# Tuning a nanobody against a Clostridium perfringens protein

The starting design is a nanobody that lies across the strands and loops of its target, an IrrE N-terminal-like domain-containing protein from Clostridium perfringens.

Starting design: QVQLVETGGGLVQPGGSLRLSCTASGFTNSILQMNWVRQAPGKGLEWLSSINWRTGSKTYADSVKGRFTISRDNAKNTLYLQMNSLQPDDTAVYFCARMSVGSNGLPRLYWGQGTQVTVSS

Target: MKIKNLVNELIKKYETRDPFILAKAKGIRICKENLGNLYGYSSTYKREMSIHINSKYSEEIQKLVCAHELAYLLMYPKETCHIVFDLSTSNNPDFEKYIKIFMNHLIVSDDILDKFF

Numbering runs sequentially along each chain, without an antibody scheme. The binder's CDR3 loop covers target Tyr41, Tyr45, Cys81 and Ile83, while CDR1 and CDR2 together reach target Tyr45, Thr80 and Asn91. Framework residues Val37, Trp47 and Trp111 gather around target Phe85. All structures and binding effects here are computed, not measured.

Every substitution is in the binder, and each variant is built on and compared with the current lead, the best design so far.

## M99L and P107A

Problem. In CDR3, Met99 rests against target Tyr41, Cys81 and Ile83. Pro107 contacts target Ser43 and Tyr45, and its backbone hydrogen-bonds to Tyr41. Is binding preserved with M99L and P107A?

Solution. Preserved and improved, by prediction, so this becomes the current lead. Leu99 keeps target Cys81, and the Ala107 backbone bonds to target Ser43 and His52. Removing proline frees a backbone amide, which may help, though neither substitution is tested alone.

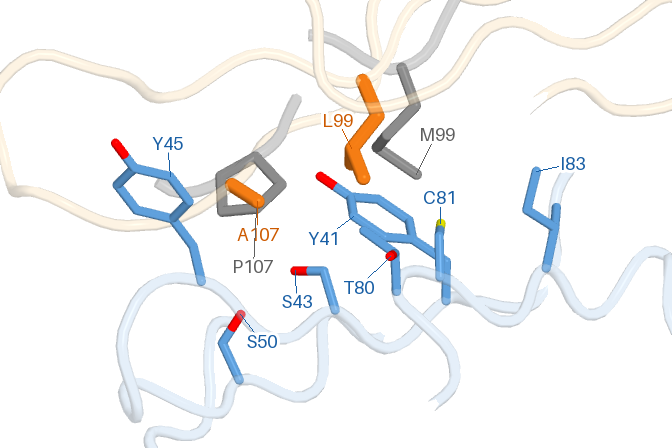
M99L and P107A near target Tyr41, Ser43 and Cys81, with old side chains gray, new ones orange and target residues blue. Here and below, any dashes link polar atoms that lie close in one sampled model; the description keeps to bonds found in a majority of the models.

## L109I

Problem. Leu109 in CDR3 lies against target Tyr41 and Ile83, with a backbone hydrogen bond to Tyr41. What does L109I do to affinity?

Solution. It reduces predicted affinity, and Leu109 stays. Ile109 trades those contacts for target Leu38, and binder Ala107 loses its backbone bonds. Branching close to the backbone probably shifts the loop.

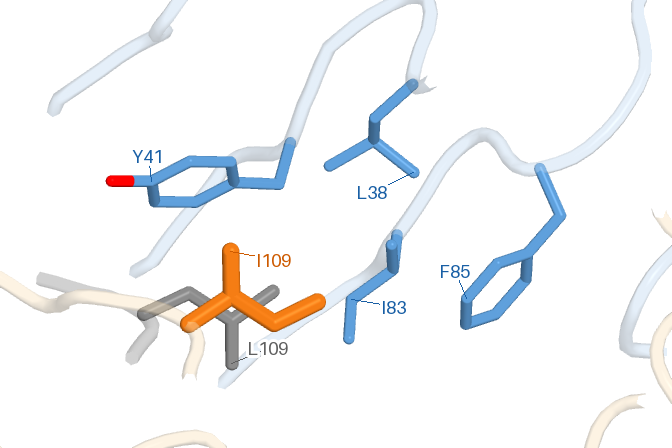
L109I among target Leu38, Tyr41 and Ile83.

## V101G

Problem. Val101 in CDR3 leans on target Tyr45. Would you expect V101G to destabilise the complex?

Solution. No, the model suggests it is stabilised, and V101G is kept. Gly101 hardly reaches target Tyr45, but binder Ala107 now meets that ring, giving up its bond to target Ser43. Glycine may give the loop room to settle.

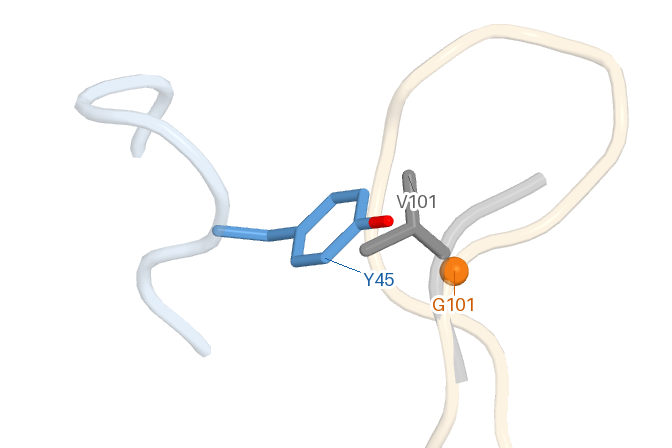
V101G beside target Tyr45.

## S50L and N52H

Problem. In CDR2, Ser50 grazes target Asn91, and Asn52 hydrogen-bonds to target Thr80. Is binding preserved with S50L and N52H?

Solution. Yes, predicted binding is essentially preserved, and the current lead stands. Leu50 contacts target Asn91, as does binder Asn35 through a new hydrogen bond. His52 bonds to target Glu79 instead of Thr80, perhaps an even trade.

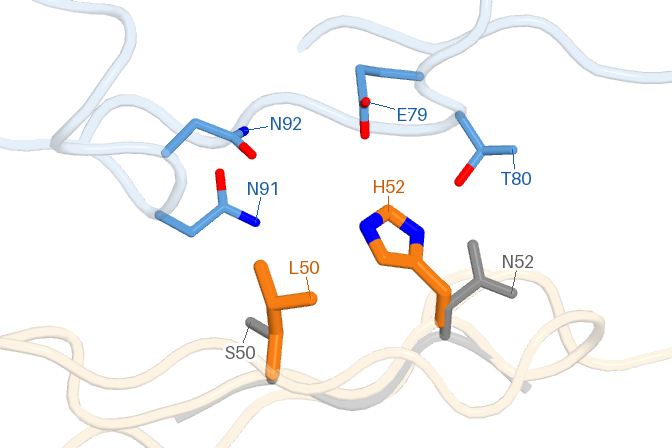
S50L and N52H with target Glu79, Thr80 and Asn91.

## S50Q and S103D

Problem. Binder Ser50 still only skims target Asn91, and Ser103 in CDR3 has no lasting target contact. What do S50Q and S103D do to affinity?

Solution. They raise computed affinity, and both carry forward. Gln50 hydrogen-bonds to target Asn91, and binder Leu106 picks up target Glu48. Glutamine's reach plausibly suits this polar loop, although Asp103, still without a steady partner, could contribute indirectly.

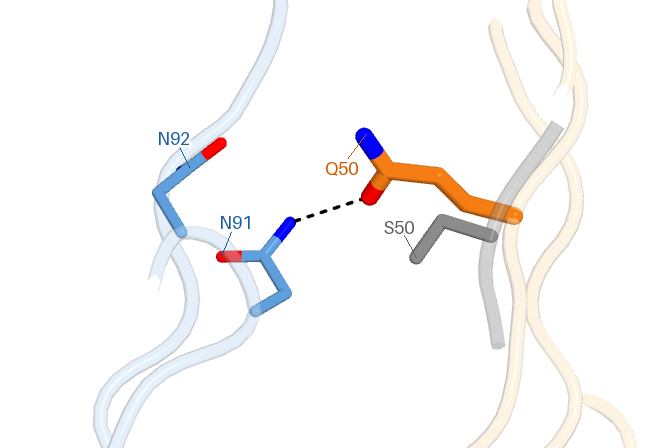
S50Q beside target Asn91 and Asn92.

## A107P and R108K

Problem. In CDR3, Ala107 touches target Tyr45 and bonds through its backbone to target His52, while Arg108 brushes target Tyr41. Would you expect A107P with R108K to destabilise the complex?

Solution. Yes, severely in the prediction, and the pair is dropped. No reliable pose emerges from which to read contacts. Proline's rigid ring and missing amide hydrogen may disrupt the backbone bonding.

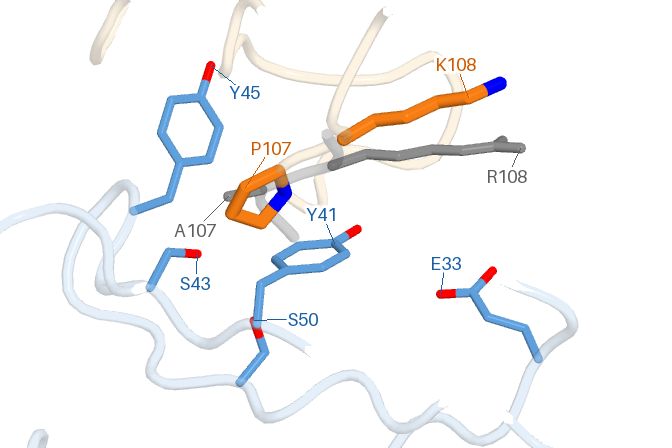
A107P and R108K near target Tyr41, Ser43 and Tyr45.

## L99K and G101S

Problem. Binder Leu99 sits against target Ser43 and Cys81, with its CDR3 neighbour Gly101 at the fringe of target Tyr45. Is binding preserved with L99K and G101S?

Solution. No, predicted binding falls sharply, and neither is kept. The binder cannot be placed with confidence. Burying lysine's charge could be costly, but serine may share the blame.

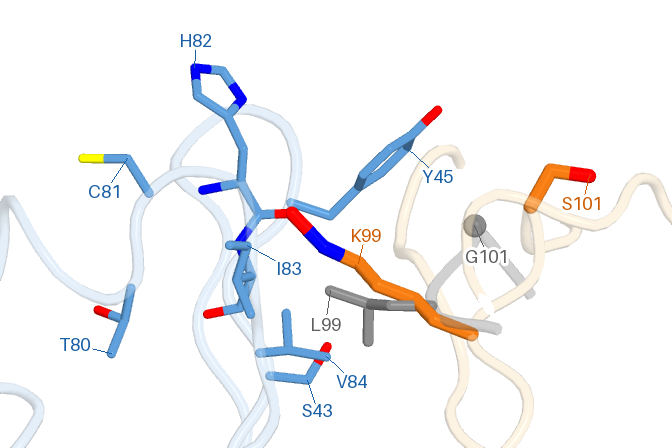
L99K and G101S near target Ser43, Tyr45 and Cys81.

## A107N and L109W

Problem. Binder Ala107 and Leu109 tie the CDR3 backbone to target His52 and Tyr41, and cover target Tyr45 and Ile83. What do A107N and L109W do to affinity?

Solution. They greatly reduce expected affinity, so the current lead holds. The binding geometry is uncertain. Both side chains grow, and either might push the loop off the target's strands.

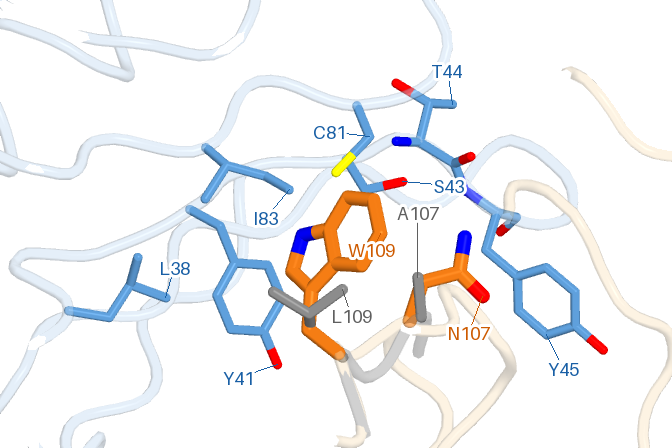
A107N and L109W, overlaid on the earlier design's pose, near target Tyr41, Tyr45 and Ile83.

## Q33L and N104S

Problem. Gln33 in CDR1 lightly touches target Thr80, Cys81 and Asn91, while Asn104 in CDR3 grazes target Cys31. Would you expect Q33L with N104S to destabilise the complex?

Solution. Yes, the modelled complex is less stable, and the variant is set aside. Both new residues make only glancing contacts. Binder Arg108 gains a salt bridge to target Glu33, but binder Asn52 loses its bond to target Thr80, which may matter more.

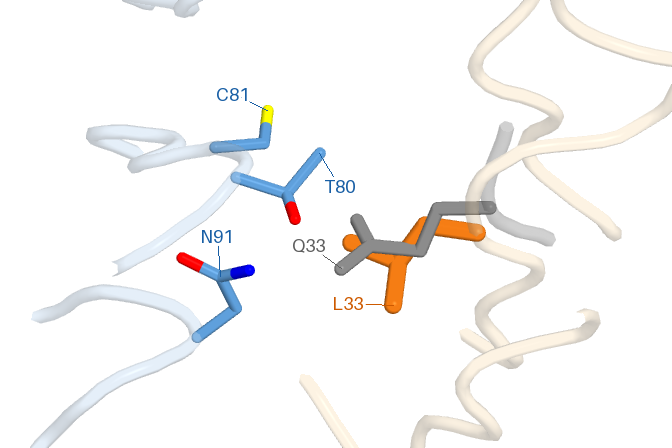
Q33L with target Thr80, Cys81 and Asn91.

## L32V and N35R

Problem. In CDR1, Leu32 rests on target Tyr45, and Asn35 just reaches target Ile83 and Asn91. Is binding preserved with L32V and N35R?

Solution. No, computed binding is much weaker, and both are discarded. Val32 retains target Tyr45, while Arg35 meets target Ile83 and bonds to the Cys81 backbone. Yet binder Gln50 and Asn52 lose their hydrogen bonds, suggesting that fitting arginine in displaces CDR2.

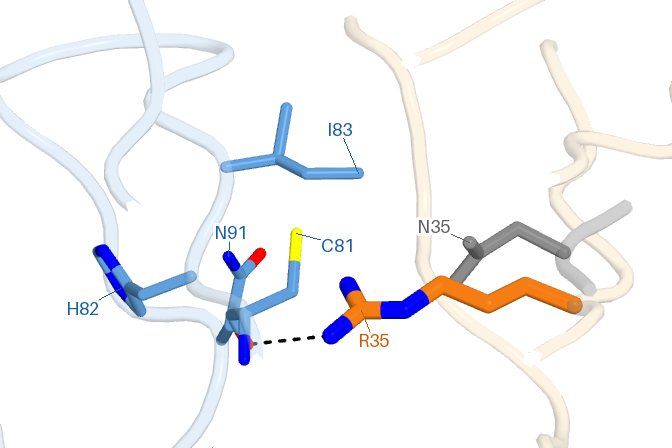
N35R among target Cys81, Ile83 and Asn91.

## L32Y and L109I

Problem. Binder Leu32 contacts target Tyr45, and binder Leu109 holds target Tyr41 and Ile83. What do L32Y and L109I do to affinity?

Solution. They cut predicted affinity steeply, leaving the current lead in place. There is no trustworthy pose to inspect. L109I is already unfavourable alone in an earlier lead, and the bulkier Tyr32 may add crowding.

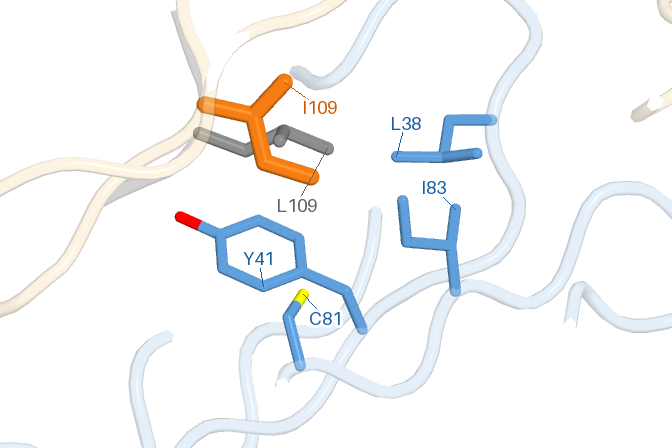
L109I near target Leu38, Tyr41, Cys81 and Ile83.

## N35L and R108K

Problem. Binder Asn35 has faint contact with target Ile83 and Asn91, as binder Arg108 has with target Tyr41. Would you expect N35L with R108K to destabilise the complex?

Solution. No, it is predicted to be stabilised, and this becomes the current lead. Leu35 nestles against target Ile83 and Asn91, binder Leu99 gains target Tyr41, and Lys108 remains peripheral. Hydrophobic packing at position 35 is the likelier cause, though the pair is not separated.

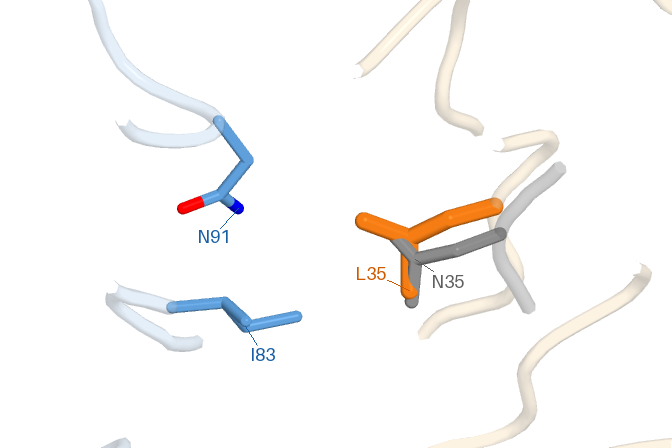
N35L beside target Ile83 and Asn91.

## L106W

Problem. Leu106 in CDR3 fits against target Arg29, Glu48 and Ser50. Is binding preserved in the L106W variant?

Solution. No, modelled binding is reduced, and Leu106 stays. Trp106 keeps target Arg29 and Ser50 and adds Cys31 and His52, but leaves Glu48. The large ring apparently fits less well despite its wider reach.

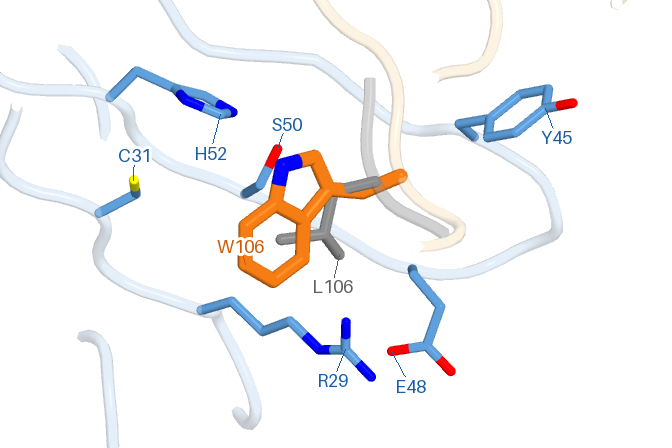
L106W among target Arg29, Cys31, Glu48, Ser50 and His52.

## L32H and G101S

Problem. Binder Leu32 presses on target Tyr45, which binder Gly101 scarcely meets. What do L32H and G101S do to affinity?

Solution. They lower predicted affinity markedly, and neither carries forward. Both new residues contact target Tyr45, with Ser101 adding a hydrogen bond. However, binder Gln33, Leu99 and Leu106 lose their packing against target Thr80, Ser43 and Glu48 respectively. The local gain seems to cost the wider fit.

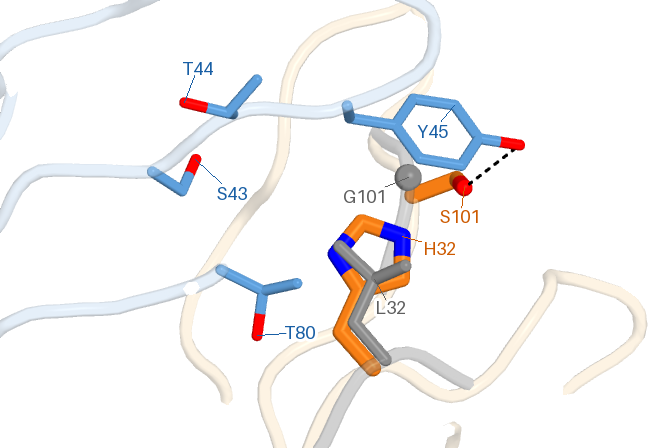
L32H and G101S near target Ser43, Tyr45 and Thr80.

## Q50S and G101K

Problem. Binder Gln50 now hydrogen-bonds to target Asn91 and Asn92, including the Asn91 backbone, while binder Gly101 skirts target Tyr45. Would you expect Q50S with G101K to destabilise the complex?

Solution. Yes, strong destabilisation is predicted, and the current lead remains. The pose is too doubtful to assign contacts. Serine is probably too short for glutamine's bonds, and lysine may crowd CDR3.

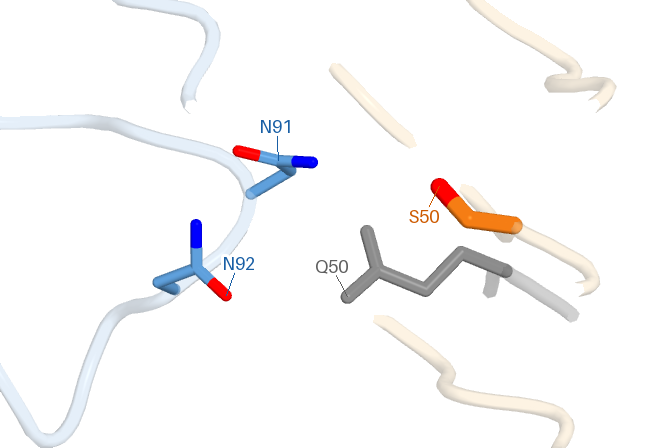
Q50S beside target Asn91 and Asn92.

## S30K and L106F

Problem. Ser30 in CDR1 brushes target Tyr45, and binder Leu106 contacts target Arg29, Glu48 and Ser50. Is binding preserved with S30K and L106F?

Solution. No, expected binding is reduced, and the pair is dropped. Lys30 stays marginal and Phe106 keeps leucine's partners, so the contacts do not explain the decline.

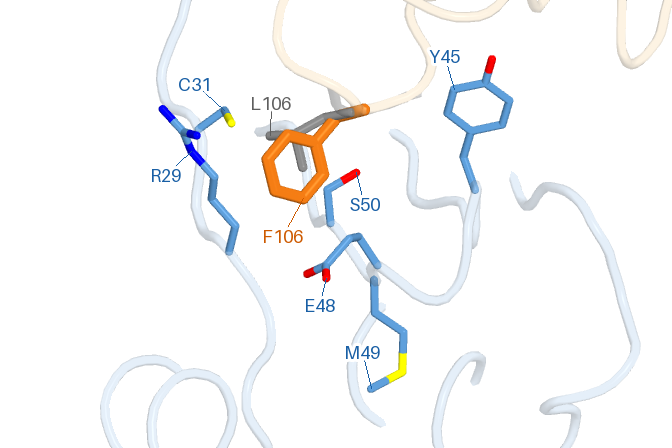
L106F with target Arg29, Glu48 and Ser50.

## N29L and Q50H

Problem. Asn29 in CDR1 grazes target Tyr45, while binder Gln50 bonds to target Asn91 and Asn92. What do N29L and Q50H do to affinity?

Solution. They greatly reduce computed affinity, and neither is adopted. Leu29 remains at the edge, while His50 loses glutamine's hydrogen bonds. Its rigid ring presumably cannot place donor and acceptor as the flexible amide does, though N29L may also contribute.

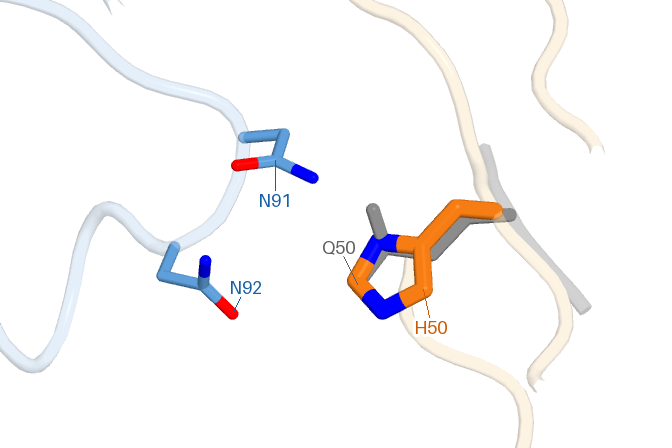
Q50H beside target Asn91 and Asn92.

## L109Y

Problem. Binder Leu109 lies against target Tyr41 and Ile83, its backbone bonded to Tyr41. Would you expect L109Y to destabilise the complex?

Solution. Yes, the modelled complex is far less stable, so Leu109 stays. Tyr109 keeps both neighbours and adds target Cys81, but loses the backbone bond. Binder Gln33 and Asn52 lose contacts with target Thr80, as does binder Leu35 with target Asn91. The ring may act as a wedge.

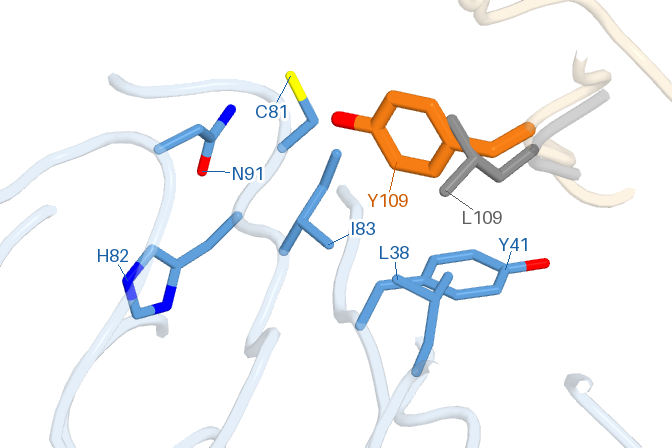
L109Y among target Tyr41, Cys81, Ile83 and Asn91.

## The final design and the target's preferences

The best design overall carries N35L, S50Q, M99L, V101G, S103D, P107A and R108K. It is predicted to bind far better than the starting design, with a confidently modelled interface.

Final design: QVQLVETGGGLVQPGGSLRLSCTASGFTNSILQMLWVRQAPGKGLEWLSQINWRTGSKTYADSVKGRFTISRDNAKNTLYLQMNSLQPDDTAVYFCARLSGGDNGLAKLYWGQGTQVTVSS

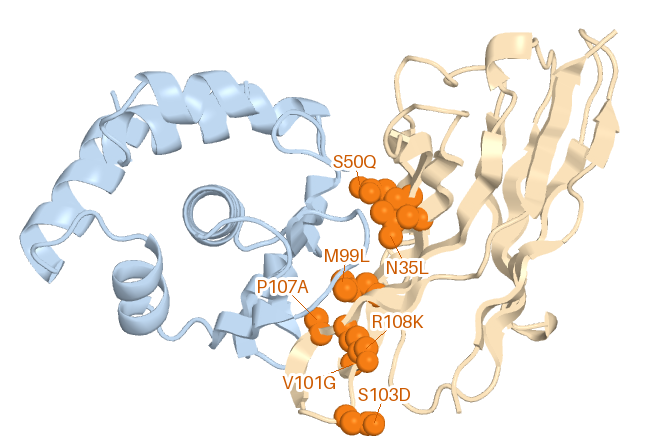
The final complex, with the target pale blue, the binder pale orange and side chains that differ from the start as orange spheres.

Along the target's strands, the predictions favour medium-sized aliphatic side chains and a CDR3 backbone close enough to hydrogen-bond. Binder Leu35, Leu99 and Leu109 together cover target Tyr41, Cys81 and Ile83. Binder Leu32 meets target Tyr45, and binder Leu106 fits against target Arg29, Glu48 and Ser50. Small residues are favoured at binder positions 101 and 107, with the backbones of Ala107 and Leu109 bonding to target His52 and Tyr41.

At the target's polar loops, the predictions favour amides: binder Gln50 for target Asn91 and Asn92, and binder Gln33 and Asn52 for target Thr80. Hydrophobic framework residues Val37, Leu45 and Trp47 surround target Phe85, though no variant tests them.

The predictions disfavour isoleucine or aromatic rings at binder position 109, and aromatic rings at 106. Paired substitutions also caution, less directly, against positive charge at 35 or 99, replacing Leu32, enlarging Gly101 and restoring Pro107. Added contacts tend to be favoured only when the existing hydrogen bonds largely survive.